The target is a ribbon-helix-helix protein CopG domain-containing protein from Bacteria, and the binder is a nanobody; each chain is numbered sequentially from its first residue.

Target sequence: MSTLSVPLTRNLEDIVNSFVKKGYASNKAEVMRKALVFLAEEEAVQEVLRAEKELLEGKILRGDIRKIMSKMP
Starting nanobody, the first baseline: EVQLVESGGGLVQTGDSLRLSCAASGSDISDYMNAWFRQAPGKQRELVARVTAEGLIDYADFAKVRFTISRDTAKQTVYLQMSSLRPEDTAVYYCAVARLLSLYWGQGTQVTVSS

Predicted structure:
């Protein structure tokens, strides 16, 4: 187990407190752990959807994948 | 090591119902997001439904009324209940689990809906 210190803006602190008050999480640390999991899950889905969109649009040519990947940000 | 095995696909007729199963091993399904995707011939893979690690459920627009995702933690199985099936639902259906920033897939099960 490791600990991370993260300064929160007033808005973010209010959001964290609201999640605890409404019972979505039992404490502030749990809110942060759940939020991180949610973000990772969203990225996993979005990664697939982005790849499918690029393939659908026909942006990958002749299988020169190294050239295409070197142009990505 | 997580392994996913889909089952329950087959040939059915328009209007039929079908339940797909995804047996998971290697970790507790309630700890991770589980999802169903599908890929029709000549089309790109698309999200059908998912259940987040927190138990929140999200559906694609085409699935919201006709499909239901659920889990049975005792059996470590994720389900997709499909009703009012149509020929356009014909596809290979894949279950997936999120690990870190990526999805990991089962082998897929074919669903074919005839007129």
């Amino acid at each position: 187990m490791s600990t991370l210190s993260v300064p929160l803006t007033r808005n973010l602190e209010d959001i964290v407190n609201s999640f605890v008050k409404k019972g979505y999480a039992s404490n502030k640390a749990e809110v942060m752990r759940k939020a991180l999991v949610f973000l990772a899950e969203e990225e996993a889905v979005q990664e697939v959807l982005r790849a499918e969109k690029e393939l659908l649009e026909g942006k990958i040519l002749r299988g020169d994948i190294r050239k295409i990947m070197s142009k990505m940000p | 090591e997580v392994q996913l095995v889909e089952s329950g696909g087959g040939l059915v007729q328009t209007g039929d119902s079908l339940r797909l199963s995804c047996a998971a091993s290697g970790s507790d399904i309630s700890d991770y997001m589980n999802a169903w995707f599908r890929q029709a011939p000549g089309k790109q893979r698309e999200l059908v439904a998912r259940v987040t690690a927190e138990g929140l459920i999200d559906y694609a627009d085409f699935a919201k009324v006709r499909f239901t995702i659920s889990r049975d933690t005792a059996k470590q199985t994720v389900y997709l209940q499909m009703s009012s099936l149509r020929p356009e639902d014909t596809a290979v259906y894949y279950c997936a689990v999120a690990r870190l920033l990526s999805l990991y897939w089962g082998q897929g099960t074919q669903v074919t809906v005839s007129s």

Every structure and every effect on binding described here is computed by a model, not measured, so experiments could show something different.

Q: In the first trial, the edit is L103E, in the binder's CDR3 loop. What does it do to predicted affinity?

A: Predicted affinity decreases, and the baseline keeps L103. The model can't place either version reliably on the target, so there are no contacts to explain the result. The edit swaps an oily side chain for a negatively charged one, and a plausible inference is that this position prefers the oily one.

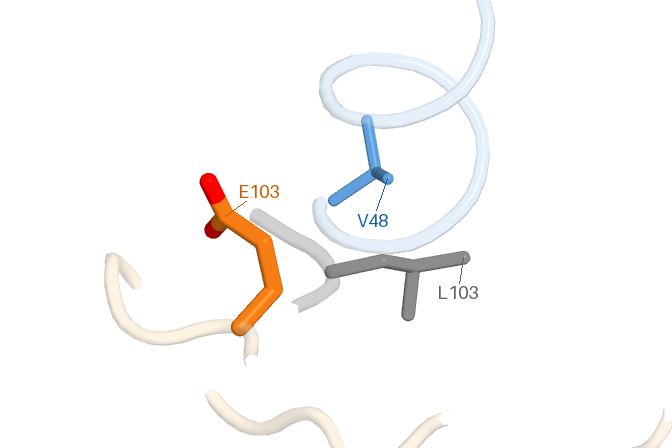
L103E, with the old side chain in gray, the new one in orange and the target's V48 in blue. Here and below, any dashes link polar atoms that lie close in one sampled model; the discussion ignores those that don't recur across predictions.

Q: The next trial moves to CDR2, with the edit T52D. How does a small, neutral, polar residue compare with an acidic one?

A: With D52, predicted affinity decreases. T52 stays in the baseline. Again neither version has a dependable pose, so the contacts are silent. The main change is an added negative charge, which may be what is unwelcome here.

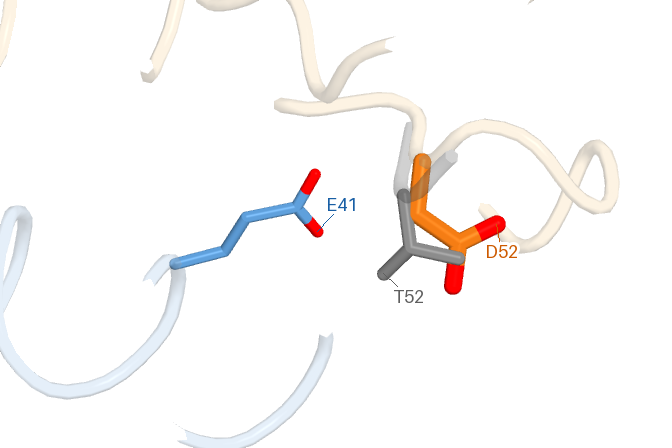
T52D, drawn with the target's E41.

Q: Now three edits arrive together: R50Q in CDR2, with L100Y and L101S in CDR3. What is their joint effect?

A: Predicted affinity decreases, and none of the three is kept. R50Q removes a positive charge, L100Y brings in an aromatic ring and L101S replaces an oily side chain with a small polar one. Without a trustworthy pose before or after, the trial can't say which of these matters.

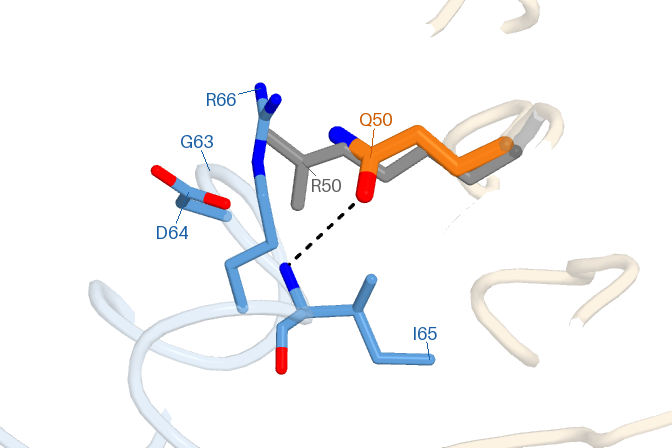
R50Q, drawn with the target's G63, D64, I65 and R66.

Q: Position 52 returns, this time with the edit T52R. What does a long, positively charged side chain do there?

A: Predicted affinity increases greatly, and R52 joins the baseline. The model now offers a usable pose, in which R52 lies against the target's F38 and E41 and forms salt bridges with E41 and E42. The likely reason is charge: a positive side chain meets two negative ones.

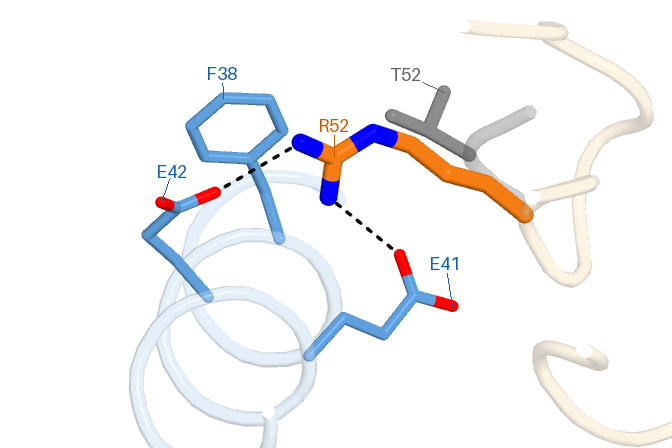
T52R, drawn with the target's F38, E41 and E42.

Q: Can an aromatic residue do the same job? This trial combines R52Y with L100G and S102T.

A: Predicted affinity decreases sharply, so the baseline is unchanged. Y52 still packs against F38 but has no charge to pair with E41 or E42, a likely part of the loss. In CDR3, S102 had a hydrogen bond to E47 that T102 lacks, while position 100 makes only slight contact either way. M33 gains contacts with E41 and V45, yet the trio still falls short, and no single edit can be blamed.

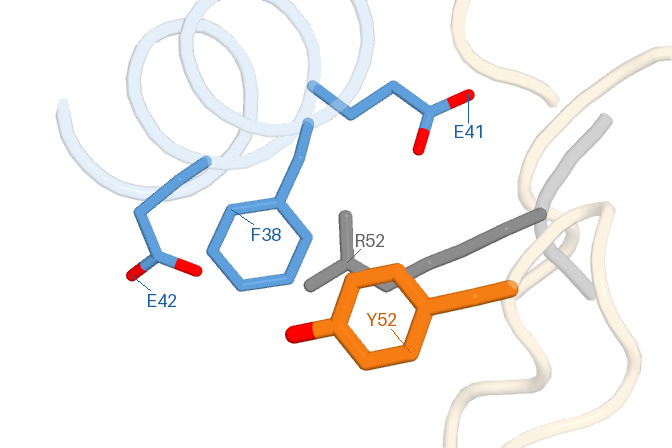
R52Y, drawn with the target's F38, E41 and E42.

Q: What if the positive charge stays but its carrier changes? The edits are R52K, L101V and S102T.

A: Predicted affinity decreases, though less severely than in the previous trial. The baseline stands. K52 keeps a salt bridge with E42 but loses the one with E41 and the packing on F38. V101 still packs on A40 and adds E43, while T102 loses the hydrogen bond to E47. Lysine's narrower set of contacts may contribute, but the edits aren't separated.

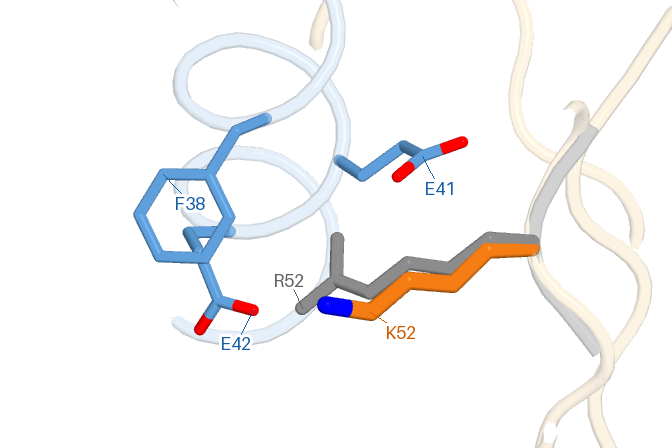
R52K, drawn with the target's F38, E41 and E42.

Q: L103V is a single edit in CDR3, from one oily residue to a smaller one. Does the size matter?

A: Predicted affinity decreases, and L103 remains. L103 packs on the target's A44 and V48; V103 only grazes them. The shorter side chain probably fills the space less well. S102 also loses its bond to E47, and new contacts from M33, Q39 and Q44 don't make up the difference.

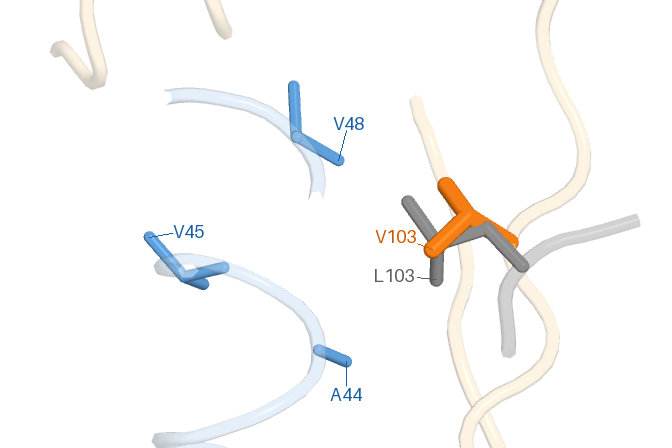
L103V, drawn with the target's A44, V45 and V48.

Q: In CDR2, A53 bonds through its backbone to the target's E41. What does the edit A53R change?

A: Predicted affinity stays about the same, so the edit isn't carried forward. R53 keeps the backbone hydrogen bond and adds packing on V37. That extra contact seems to bring no clear net benefit in this setting, and the contacts don't show why.

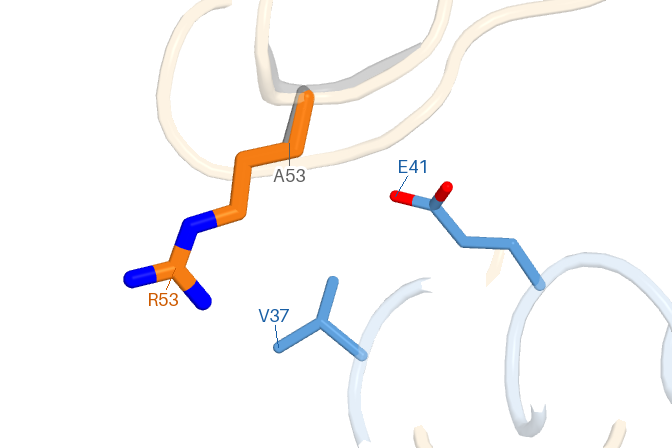
A53R, drawn with the target's V37 and E41.

Q: Another trial at position 52 joins R52H to L100I and S102V. How does histidine fare in this company?

A: Predicted affinity decreases sharply; R52 stays. H52 still packs on F38 and E41 and hydrogen-bonds to E41, but both salt bridges are gone. V102 can't replace the serine's hydrogen bond to E47, and I100 touches A40 as lightly as L100 did. Weaker charge pairing is a reasonable suspect, though the whole pose shifts and the edits remain entangled.

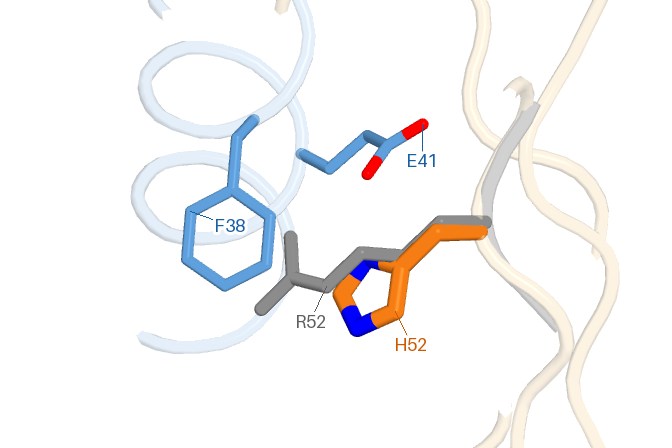
R52H, drawn with the target's F38 and E41.

Q: What follows from M33G in CDR1, R50L in CDR2 and L100M in CDR3, all at once?

A: Predicted affinity decreases, and the baseline doesn't move. M33 packed on E41; G33 has no side chain to do so, though its backbone now bonds to E41. R50 had a salt bridge with E42, which the uncharged L50 can't form. M100 loses even the light touch on A40. Losing the R50 charge may hurt, but the pose also shifts, leaving the binder's E54 near the like-charged E41.

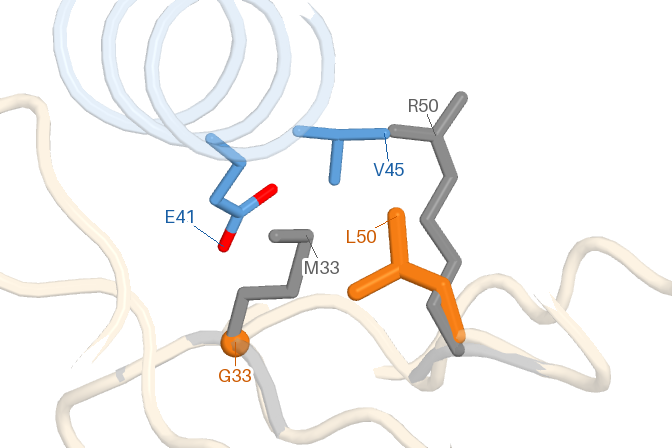
M33G and R50L, drawn with the target's E41 and V45.

Q: L101 packs on the target's A40. What does the lone edit L101R do?

A: Predicted affinity decreases sharply, so L101 stays. The model no longer places R101 dependably, and the packing on A40 can't be counted on. Because this edit stands alone, the loss belongs to it. A likely reason is that a large charged side chain suits this small, oily contact poorly.

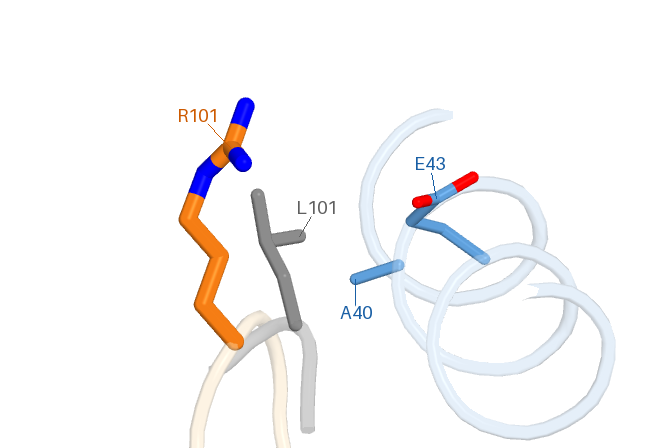
L101R, drawn with the target's A40 and E43.

Q: Three edits come next: Y32H and M33L in CDR1, and L100G in CDR3. Where do they take the design?

A: Predicted affinity increases, and all three enter the baseline. L33 packs on V45 as well as E41, where M33 reached only E41. H32 brushes E41, and G100 touches A40 as slightly as L100 did. Elsewhere, R45 gains a hydrogen bond to the backbone of P73 and W105 packs on M72, while F37 loses V45. The wider oily contact of L33 may help, but the trial can't credit it alone.

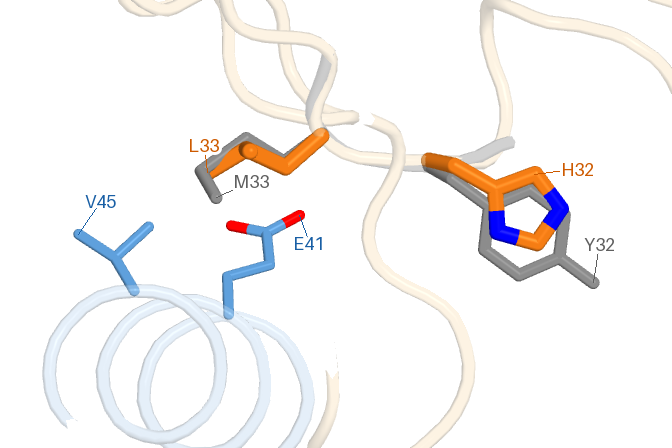
Y32H and M33L, drawn with the target's E41 and V45.

Q: From this new baseline, what do H32S, A53N and A98L do together?

A: Predicted affinity decreases sharply, and none is retained. S32 loses the light touch on E41. N53 keeps its backbone bond to E41 and adds V37, and L98 packs on A40, E41 and A44. Meanwhile S102 loses its bond to E47, and L103 its packing on V45 and V48. Perhaps the bulkier L98 disturbs its CDR3 neighbors, but that isn't isolated.

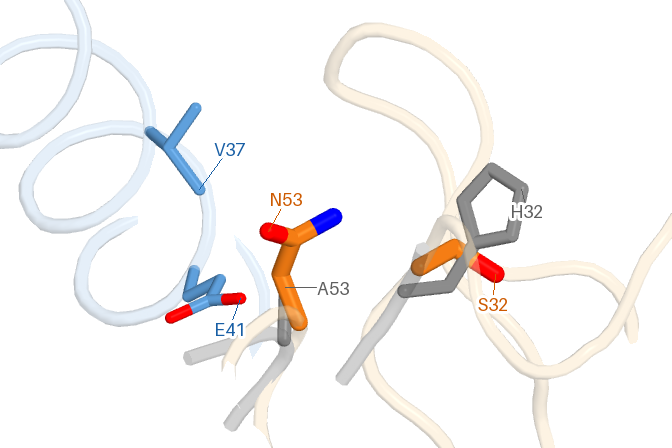
H32S and A53N, drawn with the target's V37 and E41.

Q: Do larger aromatic residues help? The edits are L33F, R52K and L101F.

A: Predicted affinity decreases sharply, and the baseline holds. F33 packs on F38, E41 and E42, and F101 on A40 and E43, so contact is not lacking. But K52 keeps only F38, without either salt bridge, and the bonds from R45 to P73, A53 to E41 and S102 to E47 disappear. The lost charge pairing may outweigh the added packing, though the edits can't be separated.

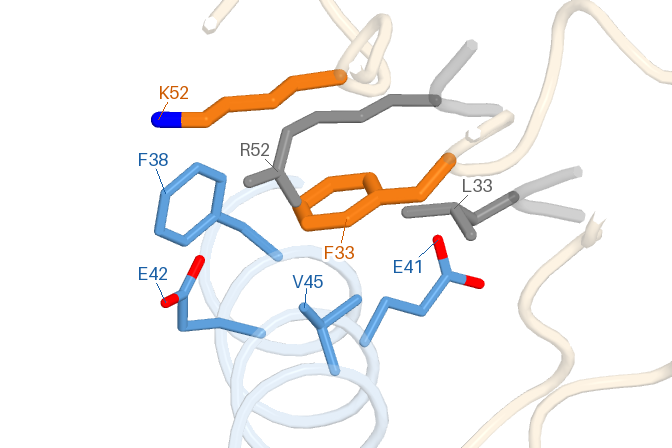
L33F and R52K, drawn with the target's F38, E41, E42 and V45.

Q: A53R comes back, now joined by E54Y and L56D, all in CDR2. Does the company change the result?

A: Predicted affinity increases, and the three edits become part of the baseline. R53 again packs on V37 and keeps the backbone bond to E41. Y54 gives up E54's hydrogen bond to Y24 but packs on K34 and V37. Position 56 has no steady contact before or after, so its share is unexplained. The aromatic surface of Y54 may help, but only the trio is tested.

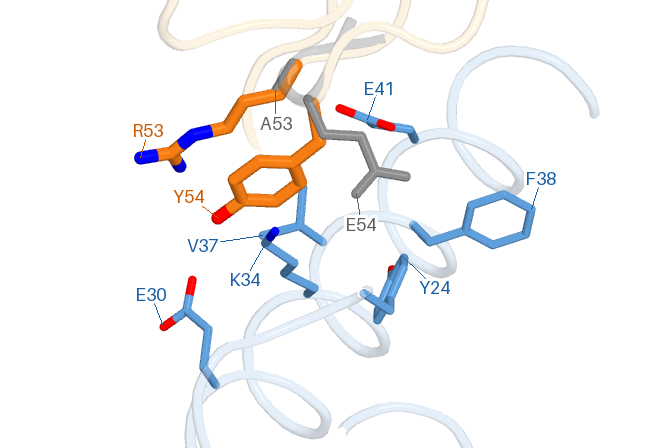
A53R and E54Y, drawn with the target's Y24, E30, K34, V37, F38 and E41.

Q: What happens when L33R, Y54V and L101G are made together?

A: Predicted affinity decreases sharply; L33, Y54 and L101 all remain. Their packing on E41 and V45, on K34 and V37, and on A40 can no longer be relied on, because the model finds no dependable pose. Losing oily and aromatic surface at three places is a likely cause, with no way to divide the blame.

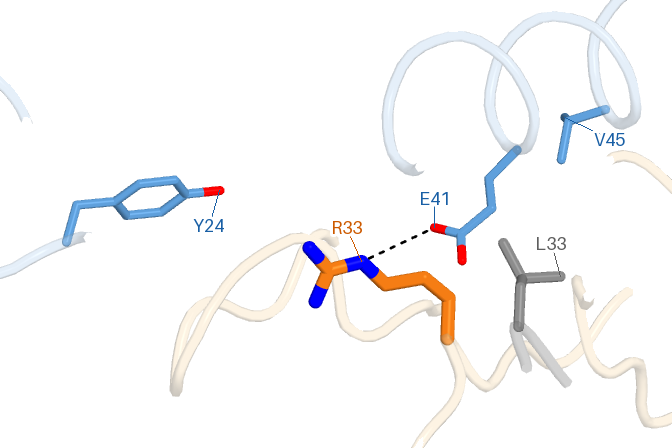
L33R, drawn with the target's Y24, E41 and V45.

Q: And R50D, Y54L and L101Y?

A: Predicted affinity decreases sharply, and the baseline is unchanged. R50 had a salt bridge with E42, while D50 carries the same negative charge as E42, so repulsion is a fair inference. The roles of L54 and Y101 stay open, since none of the three new residues is placed reliably.

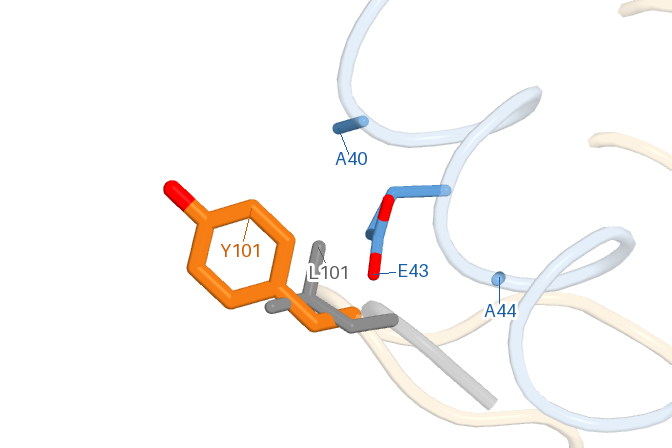
L101Y, drawn with the target's A40, E43 and A44.

The best design overall is therefore the baseline set by the trio A53R, E54Y and L56D, which also carries T52R, Y32H, M33L and L100G. Its predicted affinity is far above the start's, and its modelled interface is moderately confident.

Final nanobody: EVQLVESGGGLVQTGDSLRLSCAASGSDISDHLNAWFRQAPGKQRELVARVRRYGDIDYADFAKVRFTISRDTAKQTVYLQMSSLRPEDTAVYYCAVARGLSLYWGQGTQVTVSS

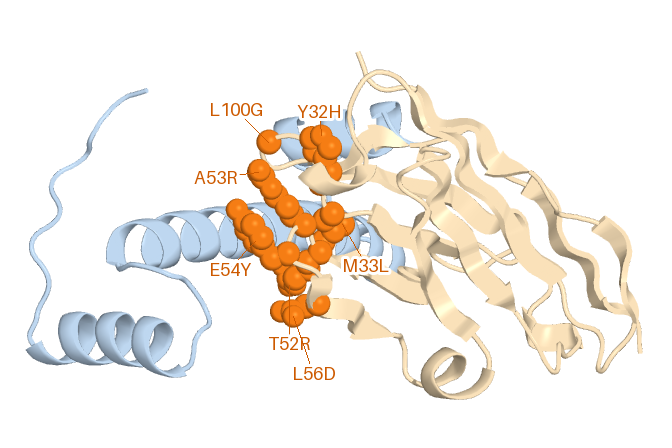
The whole final complex, with the target in pale blue, the binder in pale orange and the side chains that differ from the start as orange spheres.

What does this target want from a binder? The predictions favor positive charge facing its acidic helix. R52 is the clearest case, reaching E41, E42 and F38; lysine, histidine and tyrosine all fare worse there, though always alongside other edits. R50 pairs with E42, and every trial that replaces it loses, again in company.

They also favor leucines of the right size in CDR3. L103 fits A44, V45 and V48, and both single edits there lose. L101 sits on A40, where arginine alone is costly and no other replacement appears in a winning trial. S102, with its hydrogen bond to E47, looks worth keeping, though it is never tested alone.

At L33, an oily side chain against E41 and V45 is favored, and at Y54 an aromatic one against K34 and V37; both rest on grouped edits. R53 is neutral by itself, and positions 32, 56 and 100 remain unsettled. What to avoid is negative charge facing E41, E42 and E47, and a charged side chain where L101 or L103 packs.